The target is the ribosomal protein L7Ae/L30e/S12e/Gadd45 from Thermohalobacteraceae.

Target sequence: MKRIYSMLGLGRKAGFIETGGTACELSIKKKKCNLLIIAINASQNTKDKFMSLCKRYKIKYILFGDKELLGKSTGKESISIIAITDKQFTESLIKKLST

Starting antibody Fv, with heavy chain (HC) and light chain (LC) each numbered sequentially: VH: DVQLQESGPSLVKPSQTLSLTCSVTGDSVDDNFWSWIRKFPGNRLEYMGYVNFNGSTYYNPSLKSRISITRDTSKNQYYLDLNSVTTEDTATYYCANGELVYWGQGTLVTVSA VL: DIVLTQSPATLSVTPGNSVSLSCRASQSIHALLHWYQQKSHESPRLLIKFADERESGIPSRFSGSGSGTDFTLSINSVETEDFGMYFCQQIYNLPLTFGGGTKLEIK

The predicted pose of the binder on its target:
């Protein structure tokens, strides 16, 4: 059974995710982002900016995980936001989130 | 799948430290972040805080000076310490995973002289 | 802290009828609200996440709606096993906070 955090690590290695504010914002604006994951302890400014951006471009988002845990899962120290850019990988993540 | 079980004393005297253990099976304490929640008489739920895979923590500001959440990866357990308790800390205490999907069964702790 | 106000405090219903439970947030939380059921002597059970996404294994008679500050949990054709407490919970900001609950009881 795959856990969400393990799946994020696999997605990073496969090139299916973007991390960081600039890369995530660009992926949303270019309609490459299929799902945005925002850490529950992301700053208020980050949450407001990216939720507004996702609403404008009709991108699904969720709040999930802690910044340090998301970072560990994707090979970084700390990550506030993750954009999932592969459609089928997104479908797999959403399905697993519904268990 | 993931199971959590609280353990510890059911009665604590005022001014003492309330100490509880959460035993986790089906997941590793190193692979997630882990929460404590309590439910007061009268059905009010309060989020207390969490400990992360690496030992870093978040604490509800209402409890900041009194709460400590720690972990022991070798036992696959994490812990709640609440210092200087009063009768107002009487509640059912729950452990849960970070996303609050899997909850323990809860343990009632009464603070009484 | 974000305050969640649930109403009514108690809701009496005859099995087979439908009900709606209200949760209002003190500020916009977008769609970042979860609903839990808690029966006597049990731990909370997640029913609906992100306002309208039913958790796996939850009967289709449960549905959620709302965004911003006003949220509703609907139970179509209440069954006897549905009686108990219902709590909303926001996941927008730490500390996570819960509503005061609605007790669903038999009429």
């Amino acid at each position: 059974m795959k856990r969400i955090y393990s799946m994020l690590g696999l997605g990073r290695k496969a090139g299916f995710i973007e991390t960081g504010g600039t890369a995530c914002e660009l992926s949303i604006k270019k309609k490459k982002c299929n799902l945005l994951i925002i850490a529950i302890n992301a700053s208020q400014n980050t949450k407001d900016k990216f939720m507004s951006l996702c609403k404008r471009y009709k991108i699904k988002y969720i709040l999930f995980g802690d910044k340090e845990l998301l970072g560990k899962s994707t090979g970084k120290e700390s990550i506030s936001i993750i954009a999932i850019t592969d459609k089928q990988f997104t479908e797999s993540l959403i399905k697993k989130l519904s268990t | 799948d993931v199971q959590l079980q609280e353990s510890g004393p059911s009665l604590v005297k005022p001014s003492q430290t309330l100490s509880l253990t959460c035993s986790v099976t089906g997941d590793s304490v190193d692979d997630n972040f882990w929460s404590w929640i309590r439910k007061f008489p009268g059905n009010r739920l309060e989020y207390m805080g969490y400990v992360n895979f690496n030992g870093s923590t978040y604490y509800n500001p209402s409890l900041k000076s009194r709460i400590s959440i720690t972990r022991d990866t070798s036992k696959n357990q994490y812990y709640l310490d609440l210092n200087s308790v009063t009768t107002e800390d009487t509640a059912t205490y729950y452990c849960a995973n970070g996303e609050l999907v899997y909850w323990g069964q809860g343990t009632l702790v009464t603070v009484s002289a | 802290d974000i305050v969640l106000t649930q109403s009514p405090a108690t809701l009496s219903v005859t099995p087979g009828n439908s009900v709606s439970l209200s949760c209002r947030a003190s500020q916009s939380i977008h769609a970042l609200l979860h609903w839990y059921q808690q029966k006597s002597h049990e731990s909370p059970r997640l029913l609906i996440k992100f306002a309208d996404e039913r958790e796996s294994g939850i009967p289709s008679r449960f549905s959620g709606s709302g965004s911003g500050t006003d949220f509703t949990l609907s139970i179509n054709s209440v069954e006897t096993e549905d009686f108990g407490m219902y709590f909303c919970q926001q996941i927008y900001n730490l500390p996570l906070t819960f509503g005061g609950g609605t007790k669903l009881e038999i009429k």

Every structure and every effect on binding described here comes from computation, not from experiment.

How would you rate HC phenylalanine 33 to glutamine, LC lysine 49 to leucine and LC glutamate 55 to serine: do they help, hurt or do neither?

Prediction: They hurt badly, and the starting design stays. HC Phe33 rests against target Ile40, Gly65, Asp66 and Leu69, LC Lys49 hydrogen-bonds to the backbone of target Leu97, and LC Glu55 grazes the target's C-terminus. The candidate cannot be placed reliably, so its contacts explain nothing.

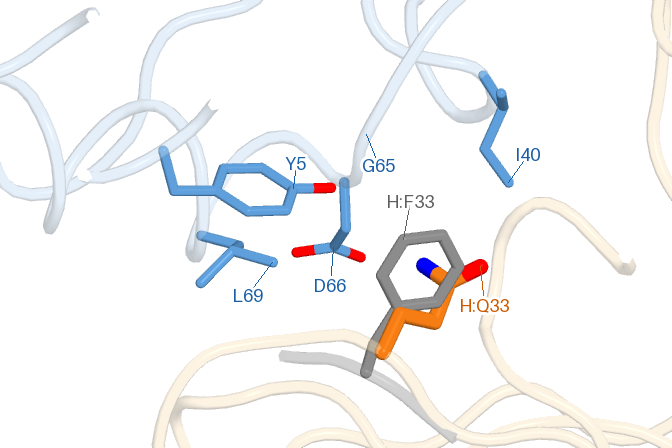
HC phenylalanine 33 to glutamine, overlaid on the earlier pose, with the old side chain gray, the new one orange and target Ile40, Gly65, Asp66 and Leu69 blue. Each close-up shows one of several predicted models, with close polar atoms joined by dashes; the text counts only contacts that most of the models share.

After HC phenylalanine 33 to glutamine alone, how well does this antibody bind?

Prediction: Probably less well, so it is dropped. The antibody shifts, Gln33 meets target Met1, and HC Tyr50 loses target Asp66. A flexible polar side chain seems a poor replacement for a ring on this partly hydrophobic patch.

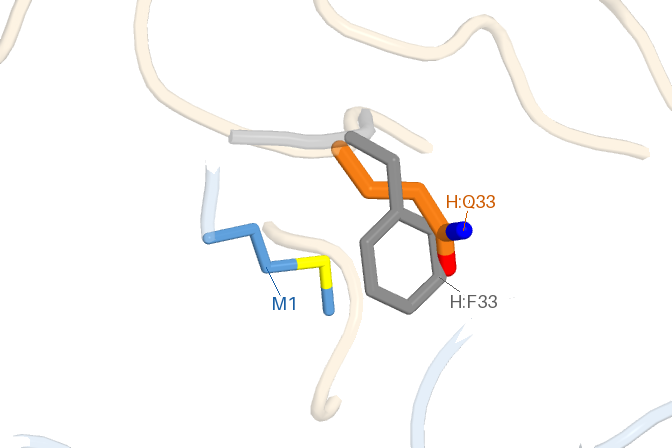
HC phenylalanine 33 to glutamine beside target Met1, with the old binder overlaid on the new pose.

What verdict would you give HC asparagine 32 to aspartate?

Prediction: Very favourable; binding rises sharply, making this the best design so far. Both versions of this CDR-H1 residue only brush target Tyr5 and Leu69, with aspartate also nearing Met1. Contacts do not explain the gain, though a negative charge may suit the target's basic N-terminal region.

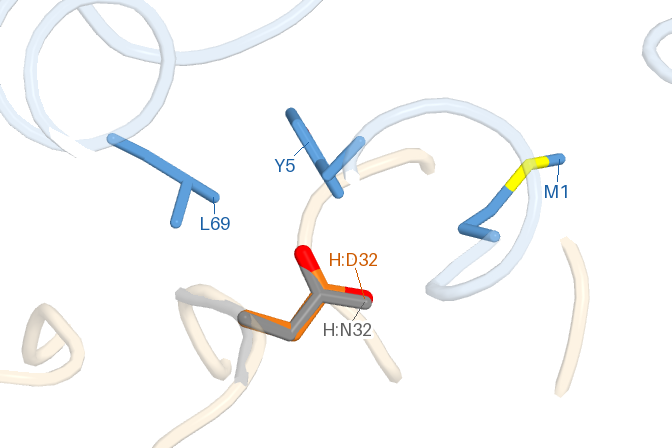
HC asparagine 32 to aspartate, with target Met1, Tyr5 and Leu69.

Do LC leucine 32 to valine, glutamate 55 to methionine and asparagine 93 to threonine help, hurt or do neither?

Prediction: They help, and all are carried forward. Val32 gives up target Tyr61 but keeps Met51 and Leu63. Met55 settles against target Ser98, which glutamate only skimmed, and position 93 switches its hydrogen bond from target Lys47 to Gln44. No one substitution can claim the credit.

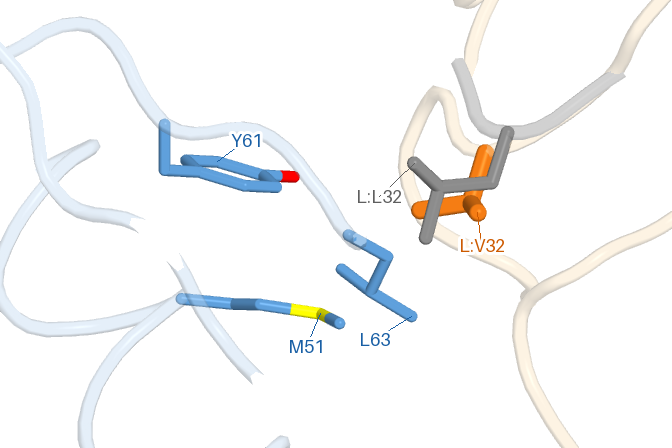
LC leucine 32 to valine, with target Met51, Tyr61 and Leu63.

After LC isoleucine 91 to asparagine, how well does the antibody bind?

Prediction: Probably less well than the best design so far, so isoleucine stays. From CDR-L3 it leans on target Ile40, whereas asparagine hardly reaches Ile40 or Leu63. These hydrocarbon side chains offer an amide no hydrogen bond, which may explain the loss.

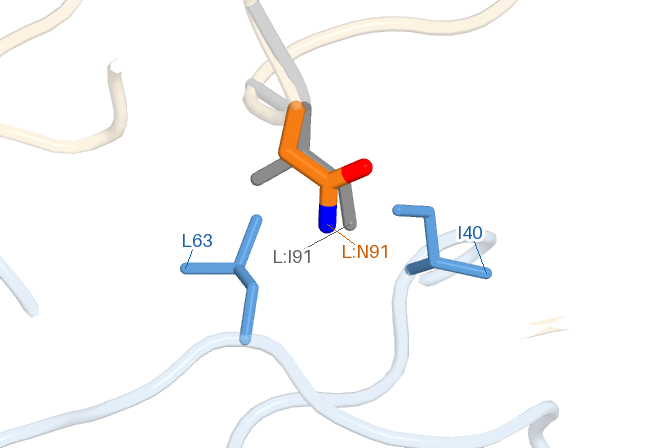
LC isoleucine 91 to asparagine, with target Ile40 and Leu63.

What is your verdict on LC phenylalanine 50 to tryptophan?

Prediction: Unfavourable; binding goes down, and phenylalanine remains. This CDR-L2 ring covers Ile62 and Leu63 on a target strand. Tryptophan keeps Ile62 but trades Leu63 for Leu97, suggesting that the smaller ring fits the strand better.

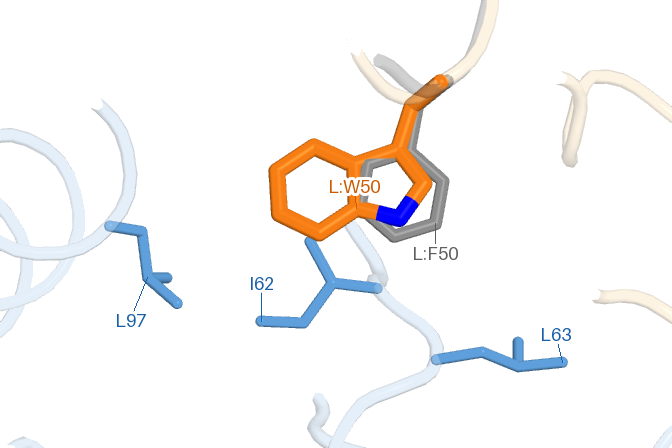
LC phenylalanine 50 to tryptophan, with target Ile62, Leu63 and Leu97.

How would you rate HC aspartate 32 to tyrosine?

Prediction: It hurts greatly, and aspartate is kept. Tyrosine presses against target Tyr5 and Leu69, which aspartate only grazes, while LC Leu94 loses target Ile40. Since aspartate outperforms both asparagine and tyrosine, charge probably matters more here than close contact.

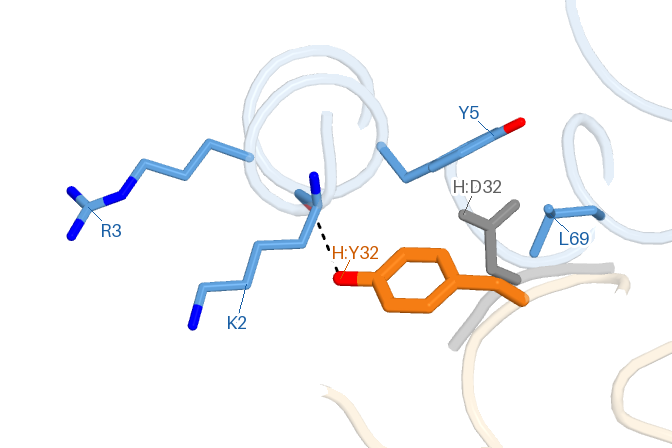
HC aspartate 32 to tyrosine, with target Lys2, Arg3, Tyr5 and Leu69.

After LC valine 32 to serine, glutamate 53 to aspartate and threonine 93 to asparagine, how does binding fare?

Prediction: Probably worse, so none is kept. Ser32 largely gives up valine's hydrophobic contact with target Met51 and Leu63. Asp53 preserves the salt bridge to target Lys60, and Asn93 bonds to target Lys47 as well as Gln44, but LC Tyr92 loses its bond to Gln44. Either loss could contribute.

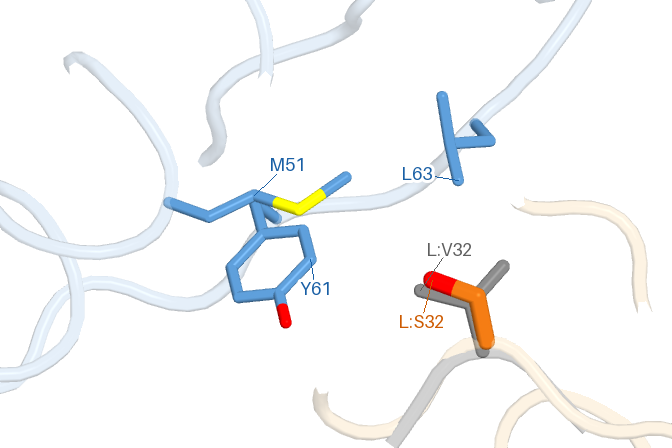
LC valine 32 to serine, with target Met51, Tyr61 and Leu63.

What verdict would you give HC phenylalanine 33 to tyrosine, HC asparagine 52 to phenylalanine and LC threonine 93 to asparagine?

Prediction: Very unfavourable; binding falls steeply, and the candidate is discarded. The pose changes, with Tyr33 leaving target Gly65 and Asp66 for Met1 and Ile40. Phe52 occupies the vacated patch but cannot make asparagine's hydrogen bond to Asp66, and HC Tyr50 loses its own. LC position 93 still bonds to target Gln44, so suspicion falls on the heavy chain.

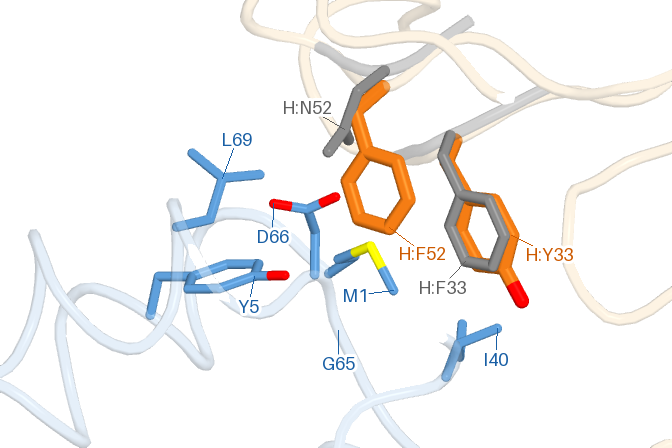
HC asparagine 52 to phenylalanine and phenylalanine 33 to tyrosine near target Met1, Ile40, Gly65 and Asp66, with the old binder overlaid on the new pose.

Do HC aspartate 32 to asparagine, asparagine 52 to phenylalanine and glutamate 99 to arginine help or hurt?

Prediction: They hurt severely and are dropped. The antibody shifts, and Phe52 again lies over target Asp66 without bonding to it. In CDR-H3, Arg99 abandons glutamate's contacts with target Tyr5, Phe64 and Gly65 for the Leu97 backbone. Asn32, just skimming target Met1, undoes an earlier gain, so several causes are plausible.

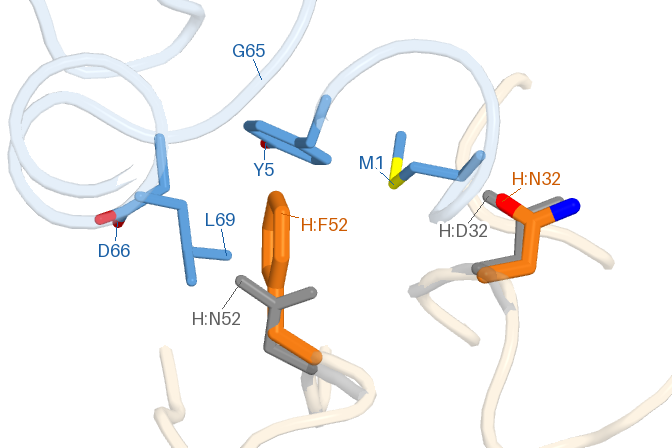
HC asparagine 52 to phenylalanine and aspartate 32 to asparagine near target Met1, Gly65, Asp66 and Leu69, with the old binder overlaid on the new pose.

After HC phenylalanine 33 to glycine, HC tyrosine 102 to glutamate and LC tyrosine 92 to glutamate, how well does the antibody bind?

Prediction: Probably far less well, and none is retained. No dependable pose emerges. Tyr102 only brushes target Thr99, but Phe33 covers target Gly65 and Asp66, and Tyr92 engages target Gln44, Lys47, Asp48 and Met51. Removing the latter two rings may cost the most.

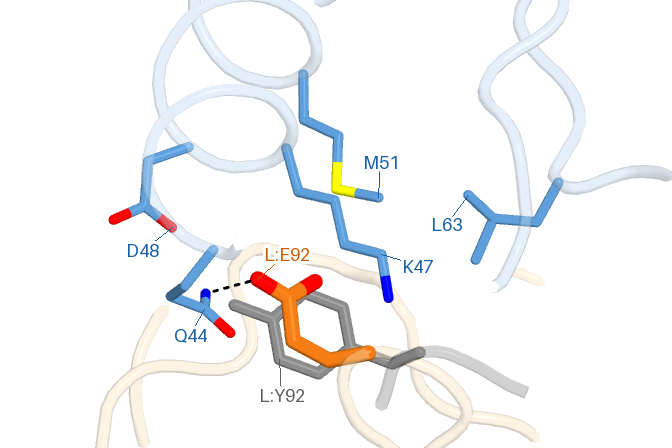
LC tyrosine 92 to glutamate, with target Gln44, Lys47, Asp48 and Met51.

What is your verdict on HC valine 29 to isoleucine, asparagine 52 to threonine and asparagine 54 to serine?

Prediction: Favourable; binding goes up, and this becomes the best design so far. In CDR-H2, position 52 moves its hydrogen bond from target Asp66 to Glu68, while Ser54 preserves asparagine's bond to Glu68. Position 29 makes no lasting target contact in either form. Short hydroxyl side chains plausibly suit this carboxylate, though the substitutions are not separated.

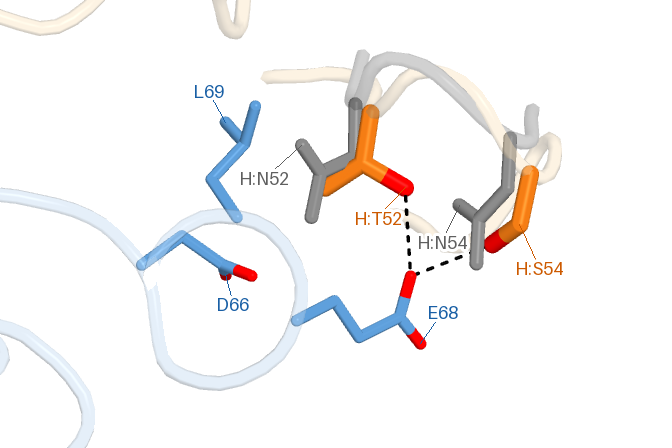
HC asparagine 52 to threonine and asparagine 54 to serine, with target Asp66, Glu68 and Leu69.

How would you rate HC threonine 52 to proline?

Prediction: It hurts, so threonine stays. Proline only grazes target Asp66 and cannot donate a hydrogen bond to Glu68, which neighbouring HC Phe53 also releases. Together with the phenylalanine candidates, this suggests that position 52 needs a small donor.

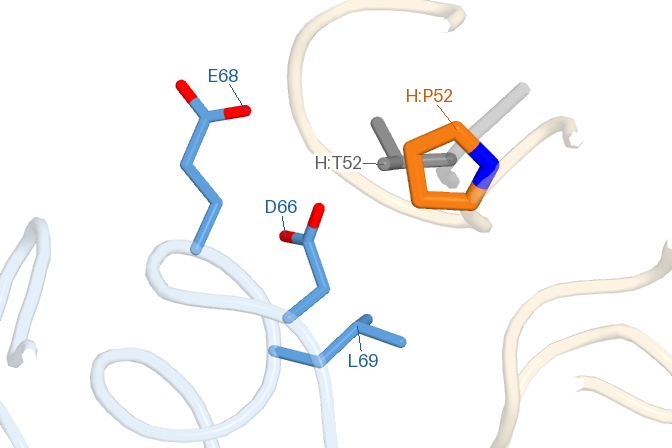
HC threonine 52 to proline, with target Asp66, Glu68 and Leu69.

After HC tyrosine 50 to lysine, HC phenylalanine 53 to leucine and LC leucine 94 to phenylalanine, how does binding fare?

Prediction: Probably much worse, and the candidate is set aside. Tyr50 hydrogen-bonds to target Asn41 and Asp66, Phe53 lies along target Glu68, Leu69 and Lys72, and Leu94 meets target Ile40 and Asn41. With all three replaced, the modelled placement is too uncertain to show which matters most.

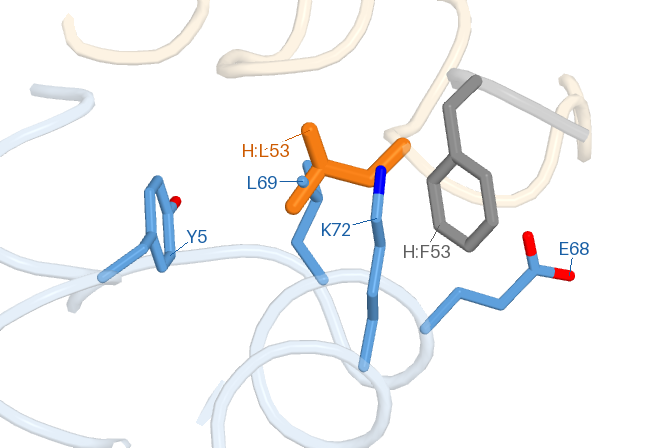
HC phenylalanine 53 to leucine, overlaid on the earlier pose, with target Glu68, Leu69 and Lys72.

What verdict would you give HC serine 56 to tyrosine?

Prediction: Neutral; binding is about flat, and serine remains. Its hydrogen bond to target Glu68 gives way to a ring resting against the same residue. The exchange may be roughly even, although contacts near the target's N-terminus also rearrange.

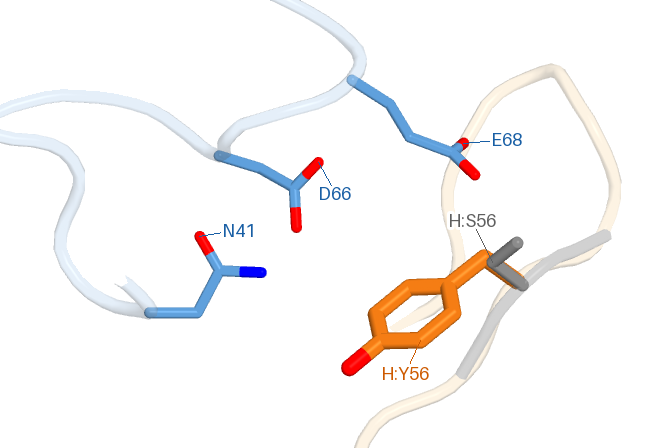
HC serine 56 to tyrosine, with target Asn41, Asp66 and Glu68.

Does HC glutamate 99 to tyrosine help, hurt or do neither?

Prediction: It hurts greatly, so glutamate is kept. Tyrosine preserves the contacts with target Met1, Phe64 and the Gly65 backbone, and even adds a hydrogen bond to Tyr5. Meanwhile, HC Val101 loses target Met1 and LC Met55 loses target Ser98. These changes hardly explain so large a fall; the missing negative charge might, since the arginine candidate lacks it too.

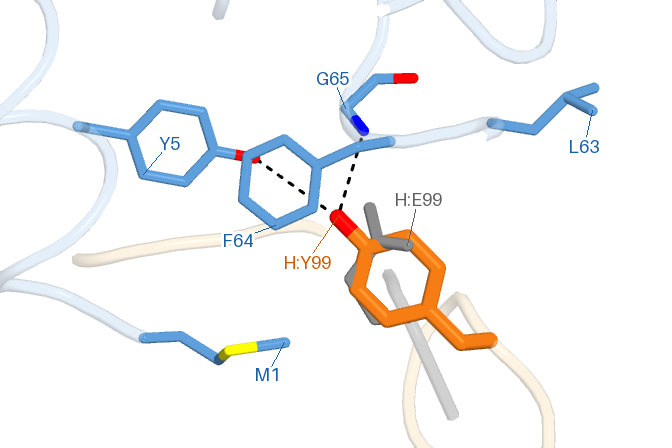
HC glutamate 99 to tyrosine, with target Met1, Tyr5, Phe64 and Gly65.

After LC glutamate 53 to tryptophan, tyrosine 92 to leucine and threonine 93 to valine, how well does the antibody bind?

Prediction: Probably about as well as before, and the candidate is not adopted. Trp53 exchanges the salt bridge to target Lys60 for broad contact with Lys60, Ile62, Ile94 and Leu97. Leu92 keeps target Met51 and Lys47, but the hydrogen bonds to Gln44 and Asp48 disappear, as does position 93's bond to Gln44. New hydrophobic contact may offset the polar losses.

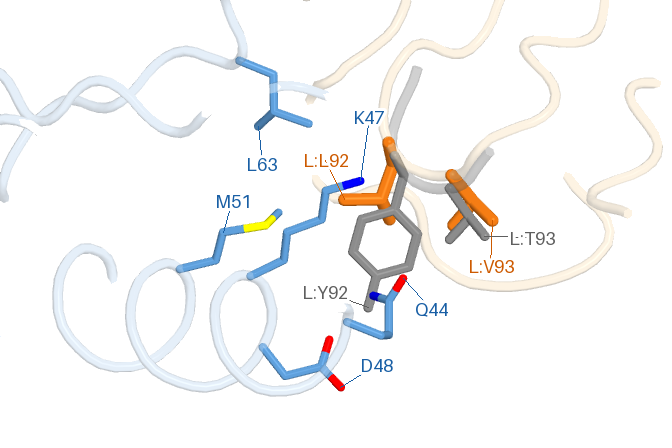
LC tyrosine 92 to leucine and threonine 93 to valine, with target Gln44, Lys47, Asp48 and Met51.

The best design overall carries HC Ile29, Asp32, Thr52 and Ser54 with LC Val32, Met55 and Thr93. It has a confidently modelled interface and is predicted to bind far better than the starting antibody.

Final sequence: VH: DVQLQESGPSLVKPSQTLSLTCSVTGDSIDDDFWSWIRKFPGNRLEYMGYVTFSGSTYYNPSLKSRISITRDTSKNQYYLDLNSVTTEDTATYYCANGELVYWGQGTLVTVSA VL: DIVLTQSPATLSVTPGNSVSLSCRASQSIHAVLHWYQQKSHESPRLLIKFADERMSGIPSRFSGSGSGTDFTLSINSVETEDFGMYFCQQIYTLPLTFGGGTKLEIK

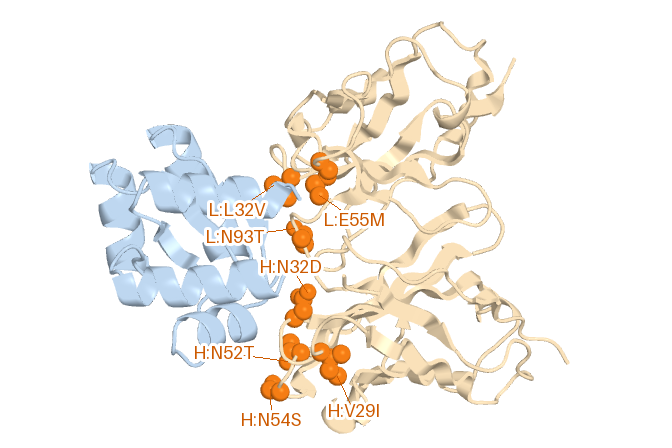
The final complex, with the target pale blue, the binder pale orange and the side chains that differ from the start as orange spheres.

What, then, does this target want? The predictions favour acidic side chains at HC 32 and 99, near its basic N-terminus. They favour phenylalanine at HC 33, over target Ile40, Gly65, Asp66 and Leu69, and small hydrogen-bond donors at HC 52 and 54, facing target Glu68. HC Tyr50, HC Phe53 and LC Leu94 also carry the modelled interface, though they are changed only together.

On the light chain, the predictions favour moderately sized hydrophobic residues against target Ile40, Ile62 and Leu63: Ile91, Phe50 and, less certainly, Val32. The polar contacts of LC 53, 92 and 93 appear exchangeable as a group for hydrophobic ones, and HC 56 accepts serine or tyrosine.

The predictions argue against tyrosine at HC 32 or 99, glutamine at HC 33, proline and probably phenylalanine at HC 52, tryptophan at LC 50 and asparagine at LC 91. A larger side chain that touches more of the target is no substitute for suitable charge and fit.